Student: The target is the CUB domain of human complement C1s subcomponent.
Target sequence: CSGDVFTALIGEIASPNYPKPYPENSRCEYQIRLEKGFQVVVTLRREDFDVEAADSAGNCLDSLVFVAGDRQFGPYCGHGFPGPLNIETKSNALDIIFQTDLTGQKKGWKLRYHGD
Starting binder, 69 residues: QYDDDDYDYFDRFDDDVFERLIRLQRTRAGQARFRREMKLFRRFHRAFRDYRRDGRGRDELRRAARRLQ

Structure prediction before any mutation:
């Protein structure tokens, strides 16, 4: 689940097997690469996100992270997306990193993106 | 009803338009329509975000949605 590059101006990306449980011990990387002049806007609904809850210290065991240059959004985990409905990345390039450990059988996530 | 009905309506509208745009983008024959509707979608999406944030711009949101119908 690594190495996918998305150049379409609008699209949908999901964790492996979504809405069936995502695999353990995985690192998935997705790249969005739009024309200069656009920003990537991510839309992720609360109900389209169920990732293993953080430990007692608040650290995500499985995590979804968005990286746009020096900007990082997340890590995100838990039942229901804890971030905002829309993430404005201010960049035409976005890396999406989903990393999982040995825990849980959660459905994962589904997001939409478009160039703004 | 109240502003809650507006949120539900525009939320479903957002979904419908997104699905249409995905399909148009995949076709060679749909590219001109895709480009036109994508510009309208960006305006709609911004207006809806502003409306969700602070309740402003309902007329602008309605106008943007109408252009996508």
Nobody has measured binding here; the structures and the effects of each change are both the output of a structure prediction model.

Student: Arg49, on the binder's helix 2, packs on the target's Glu88 and forms a salt bridge with it. Is predicted binding to the target preserved, improved, or reduced following p.Arg49Tyr?

Tutor: Preserved. Tyr49 gives up the salt bridge and packs instead on the target's Thr43, Leu85 and Asn86. The new packing probably makes up for the lost charge pair. The starting design remains the running best.

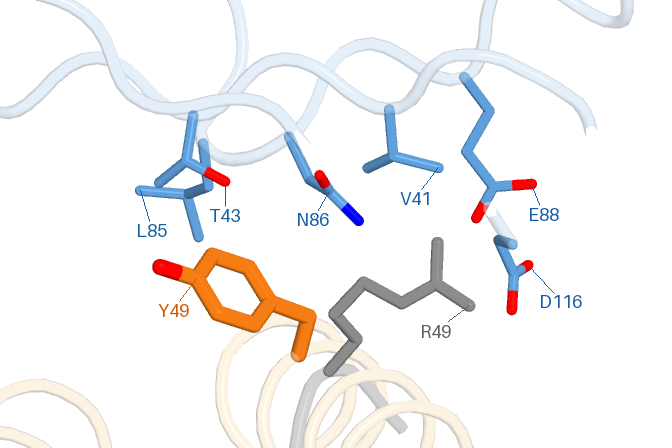
p.Arg49Tyr, with the old side chain in gray, the new one in orange and target residues, including Leu85, Asn86 and Glu88, in blue. The close-ups each come from a single predicted structure, whose polar contacts are dashed; some don't hold up in repeat predictions, and the text doesn't count them.

Student: Asp11, on helix 1, forms a salt bridge with the target's Arg45. Indicate whether p.Asp11Glu raises, lowers, or preserves predicted binding to the target.

Tutor: Preserves it. Glu11 keeps the salt bridge and also packs on Arg45. Both residues are acidic, so either can presumably serve a basic partner. The running best is unchanged.

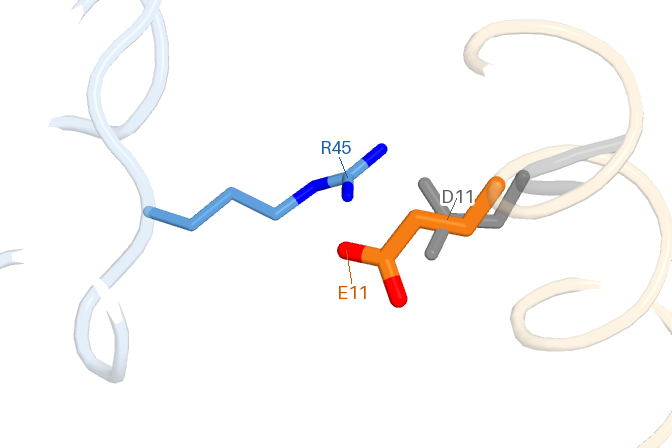
p.Asp11Glu beside the target's Arg45.

Student: Next is a double mutant, p.Asp15Tyr/p.Met38Ile. Asp15, on helix 1, forms salt bridges with the target's Arg45 and Arg112; Met38, on helix 2, packs on its Leu9, Ile10 and His114. Could you check whether this pair gives the target a stronger predicted partner than the running best?

Tutor: No, a far weaker one. The model doesn't settle on a reliable placement for this mutant, so there are no new contacts to interpret. Nor can the loss be pinned on either substitution, since they arrive together. The starting design stays in front.

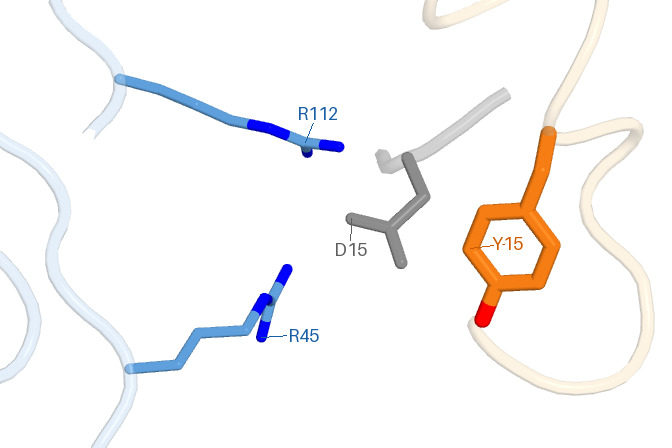
p.Asp15Tyr laid onto the earlier design's pose, near the target's Arg45 and Arg112.

Student: Phe18, in the middle of helix 1, packs on the target's Ile10, Gly11 and Arg112. Assess whether p.Phe18Leu damages predicted binding to the target.

Tutor: It does; predicted binding suffers badly. Leu18 still packs on Ile10 and Arg112 but loses Gly11, and the binder's Met38 loses its packing on Ile10. Leucine is nonpolar too, so the likely shortfall is the missing aromatic ring. The mutant is dropped.

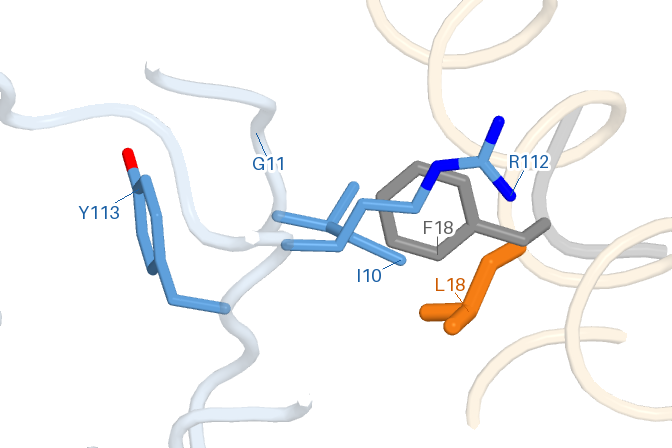
p.Phe18Leu near the target's Ile10, Gly11, Arg112 and Tyr113.

Student: Back to Asp15 and its salt bridges with the target's Arg45 and Arg112, this time alone. Consider p.Asp15Trp. Does it raise, lower, or preserve predicted binding to the target?

Tutor: Preserves it. Trp15 packs on Thr43, Arg45 and Arg112 of the target. Salt bridges made by the binder's Asp11 and Arg42 disappear as well, yet the prediction holds, perhaps because the large aromatic side chain offers contact in place of charge. The running best stays put.

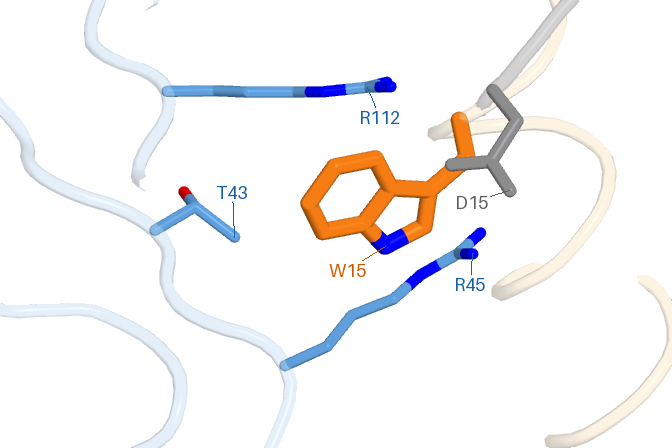
p.Asp15Trp near the target's Thr43, Arg45 and Arg112.

Student: Glu19, also on helix 1, has a salt bridge with the target's Arg112 but sits close to the like-charged Glu12 of the target. Evaluate the effect of p.Glu19Asp on the predicted affinity of the binder for the target.

Tutor: No discernible effect on predicted affinity. Asp19 keeps the salt bridge with Arg112 and is no longer close to Glu12. Easing that repulsion doesn't seem to count for much here. The starting design is still the one to beat.

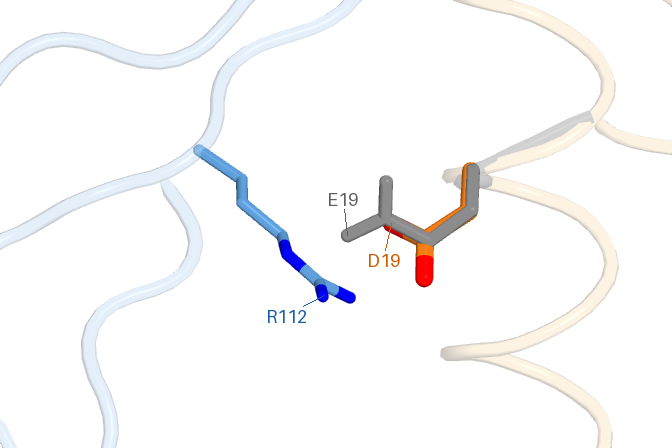
p.Glu19Asp beside the target's Arg112.

Student: Asp15 once more, with the same two arginine salt bridges. Is predicted binding preserved, improved, or reduced following p.Asp15Asn?

Tutor: Preserved. Asn15 has no charge, loses both salt bridges and keeps only a marginal contact with Arg112. The likely reading is that this acid is dispensable, perhaps because Asp11 and Glu19 also face the target's arginines. Nothing is carried forward.

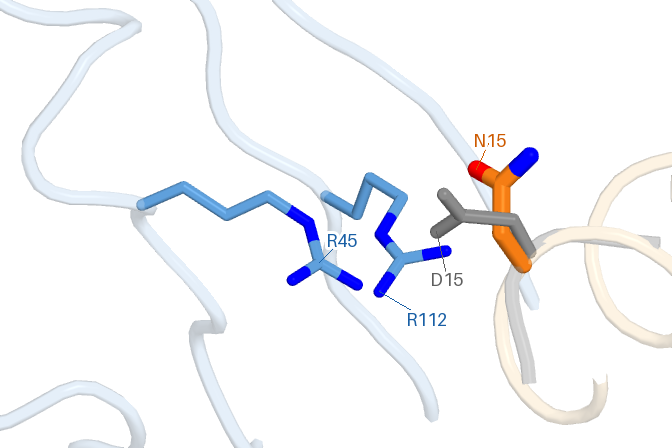
p.Asp15Asn near the target's Arg45 and Arg112.

Student: Now p.Phe18Gln/p.Met38Arg. Phe18 packs on the target's Ile10, Gly11 and Arg112, and Met38 on its Leu9, Ile10 and His114. Indicate whether the pair raises, lowers, or preserves predicted binding.

Tutor: Lowers it, by a large margin. Gln18 packs on Ile10 and Arg112 only, and Arg38 on Leu9 only. Two nonpolar side chains give way to polar ones against a largely nonpolar patch, which probably costs contact, though the two effects can't be separated. The starting design is kept.

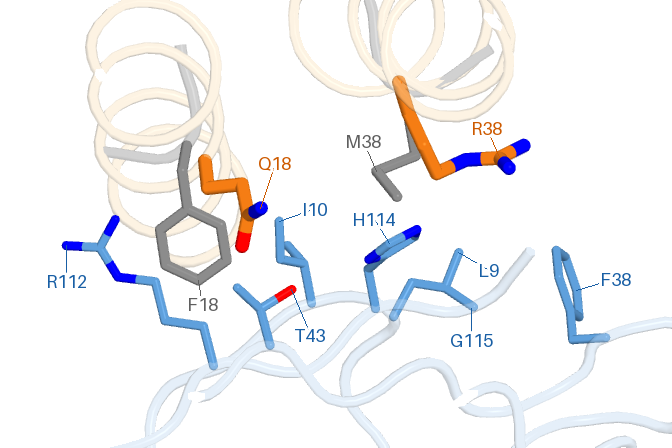
p.Phe18Gln/p.Met38Arg near target residues including Leu9, Ile10, Arg112 and His114.

Student: Arg42, on helix 2, packs on the target's Phe38 and Asp116 and forms a salt bridge with Asp116. Could you check whether p.Arg42Val gives the target a stronger predicted partner than the running best?

Tutor: Yes, a stronger partner. Val42 keeps only its packing on Asp116. The salt bridge seems expendable, possibly because the binder's Arg46 pairs with the same aspartate, but the contacts don't really explain why the prediction improves. This mutant becomes the running best, so Val42 is carried forward.

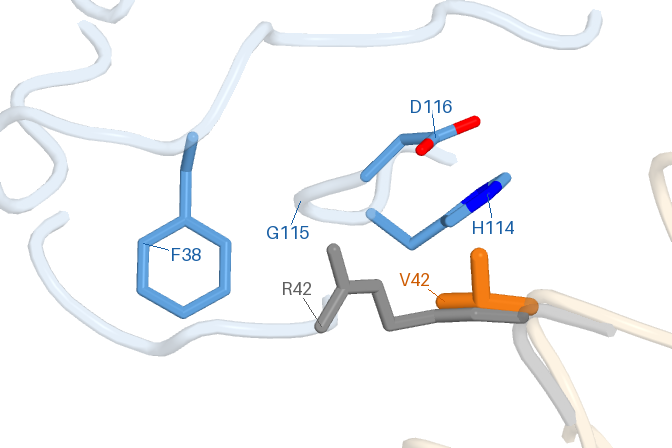
p.Arg42Val near the target's Phe38, His114, Gly115 and Asp116.

Student: On that background comes p.Phe18His/p.Arg62Ile. Phe18 still packs on the target's Ile10, Gly11 and Arg112; Arg62, on helix 3, has no steady contact with the target. Assess whether the pair damages predicted binding.

Tutor: It doesn't; predicted binding improves. His18 keeps all three packing contacts and its side chain adds a hydrogen bond to the backbone of the target's Tyr113. Ile62 still touches nothing steadily. An aromatic ring that is also polar plausibly suits this spot, but the pair is tested only together, so His18 can't take sole credit. Both substitutions join the running best.

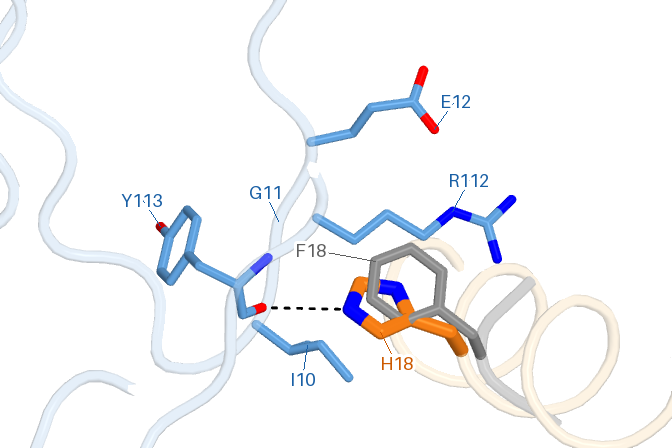
p.Phe18His near the target's Ile10, Gly11, Arg112 and Tyr113.

Student: Ile22, on helix 1, packs on the target's Ile10 and Gly11, while Phe34, on helix 2, packs on its Leu9 and Ile10. Consider p.Ile22Ser/p.Phe34Met. Does it raise, lower, or preserve predicted binding to the target?

Tutor: Lowers it, and heavily. Ser22 makes only faint contact with Ile10 and Gly11, and Met34 has no steady contact at all. The probable cause is lost nonpolar packing around Ile10, with the share of each substitution unknown. The running best stands.

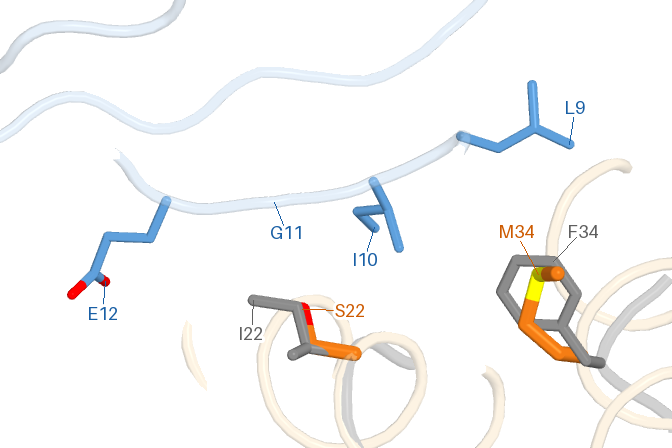
p.Ile22Ser/p.Phe34Met near the target's Leu9, Ile10, Gly11 and Glu12.

Student: In the running best, Glu19 has only a slight contact with the target's Arg112, and Val42 packs on its Asp116. Evaluate the effect of p.Glu19Met/p.Val42Ile on predicted affinity.

Tutor: No discernible effect on predicted affinity. Met19 packs on Arg112 and Ile42 packs on Asp116 as valine does. Isoleucine is just a slightly larger nonpolar side chain, so similar behavior is unsurprising. The running best doesn't change.

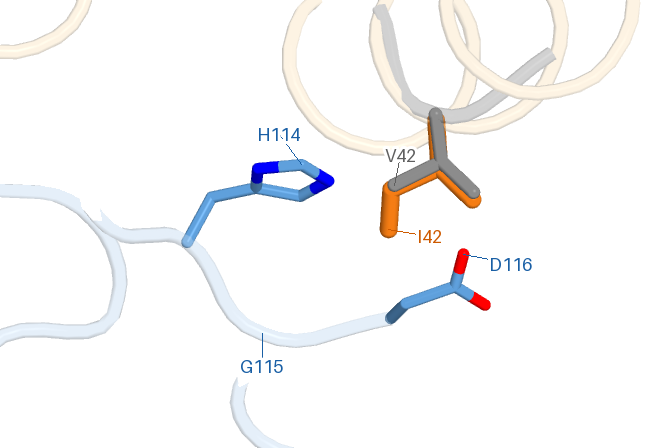
p.Val42Ile near the target's His114, Gly115 and Asp116.

Student: Asp15 now has salt bridges with the target's Arg45 and Arg112, plus packing and a backbone hydrogen bond to Arg112. Met38 packs on the target's Leu9, Ile10 and His114. Is predicted binding preserved, improved, or reduced following p.Asp15Glu/p.Met38Ile?

Tutor: Reduced. Glu15 keeps its salt bridge with Arg112 but loses the one with Arg45 and comes close to the target's Asp48, a like charge. Ile38 loses His114. Either change could contribute, and this mutant can't say which matters more. It is set aside.

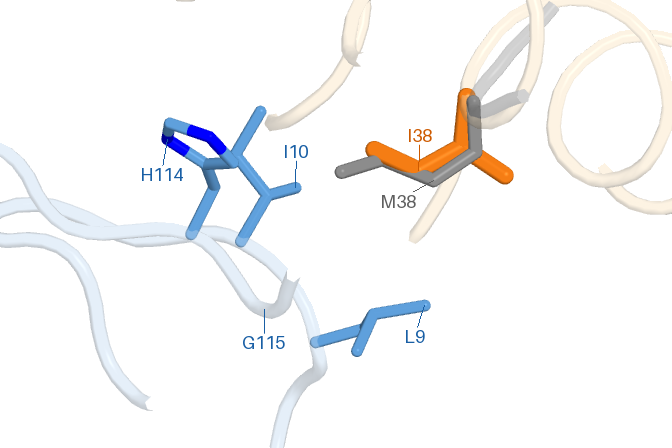
p.Met38Ile near the target's Leu9, Ile10, His114 and Gly115.

Student: Arg46, on helix 2, forms a salt bridge with the target's Asp116. Indicate whether p.Arg46Trp raises, lowers, or preserves predicted binding.

Tutor: Lowers it. Trp46 packs on Val41, Glu88 and Asp116 and hydrogen-bonds to Asp116, so it gains contacts, yet the binder's His45 loses its hydrogen bond to the target's Asn86. A positive charge probably suits this acidic spot better than a bulky neutral ring. Arg46 stays.

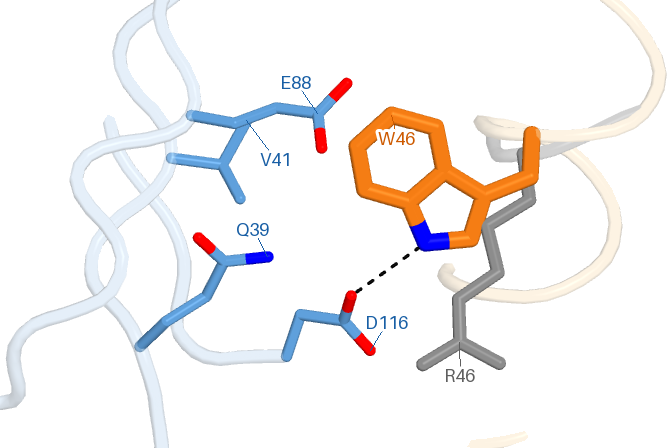
p.Arg46Trp near the target's Gln39, Val41, Glu88 and Asp116.

Student: Tyr7, early in helix 1, has no steady contact with the target. Could you check whether p.Tyr7Leu gives a stronger predicted partner than the running best?

Tutor: No, an equivalent one. Leu7 makes no steady contact either, which fits a position away from the interface. The running best remains as it is.

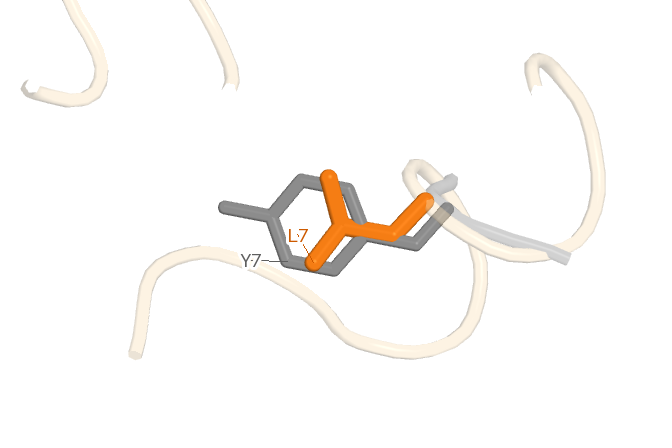
p.Tyr7Leu, with no target residue close enough to be drawn.

Student: Ile22 again, alone this time, packing on the target's Ile10 and Gly11. Assess whether p.Ile22Val damages predicted binding.

Tutor: It doesn't; predicted binding is stable. Val22 loses Gly11 but still packs on Ile10. A slightly smaller nonpolar side chain is apparently enough here. The running best is kept.

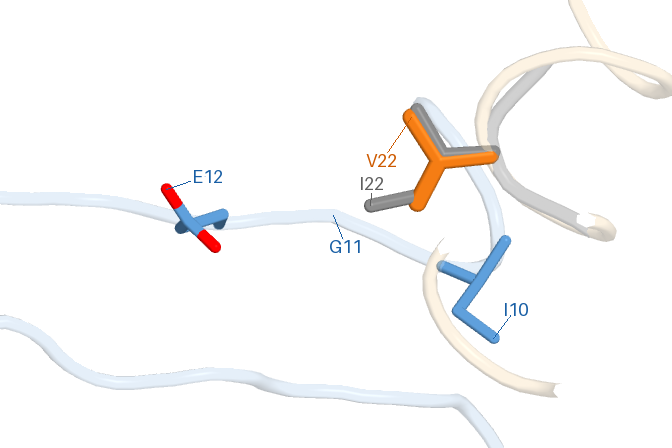
p.Ile22Val near the target's Ile10, Gly11 and Glu12.

Student: His18 packs on the target's Ile10, Gly11 and Arg112 and hydrogen-bonds to the backbone of Tyr113. Gln25, farther along helix 1, packs on Ala8 and hydrogen-bonds to the backbone of Leu9 and Ile10. Consider p.His18Gln/p.Gln25Arg. Does it raise, lower, or preserve predicted binding?

Tutor: Lowers it, by a wide margin. Gln18 loses Gly11 and the hydrogen bond to Tyr113; Arg25 keeps Ala8, gains packing on Ile10 and loses the bond to Leu9. Losing the ring at 18 is a likely contributor, but Arg25 may share the blame. The mutant is rejected.

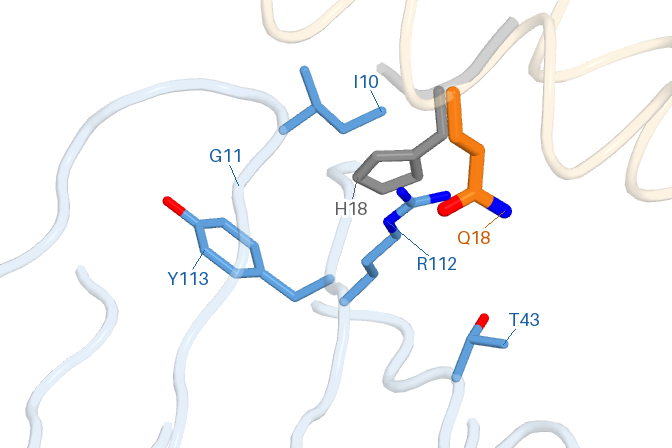
p.His18Gln near the target's Ile10, Gly11, Arg112 and Tyr113.

Student: Which design comes out on top overall?

Tutor: The one carrying Val42, His18 and Ile62, which is predicted to bind better than the starting design.
Final sequence: QYDDDDYDYFDRFDDDVHERLIRLQRTRAGQARFRREMKLFVRFHRAFRDYRRDGRGRDELIRAARRLQ

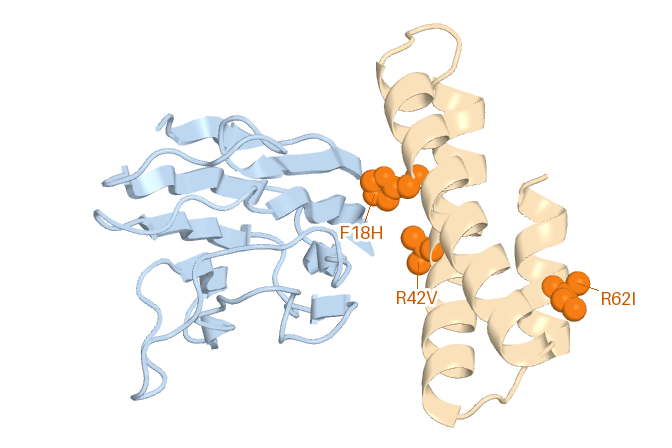
The whole final complex, with the target in pale blue, the binder in pale orange and the side chains that differ from the start as orange spheres.

Student: So what does this target want from a binder?

Tutor: The predictions favor a nonpolar core around the target's Ile10, with charge at its edges. Position 18 is the most telling: it wants an aromatic ring. Leucine alone fails there, glutamine fails in both pairs that contain it, and histidine appears in the best design, though it arrives with Ile62. Position 22 accepts isoleucine or valine; serine appears only in a losing pair. Keeping Phe34 and Met38 is the cautious choice, since changes there occur only in losing pairs, and the same goes for Gln25.

At the edges, an acid at 11 suits the target's Arg45, and Arg46 suits Asp116 better than tryptophan does. Position 42 favors a small nonpolar side chain over arginine, so not every available salt bridge is worth having. Positions 15, 19 and 49 are more forgiving: 15 tolerates asparagine or tryptophan, 19 tolerates aspartate, and 49 tolerates tyrosine. What to avoid, then, is polar replacements in the patch around Ile10, loss of the ring at 18, and giving up the positive charge at 46.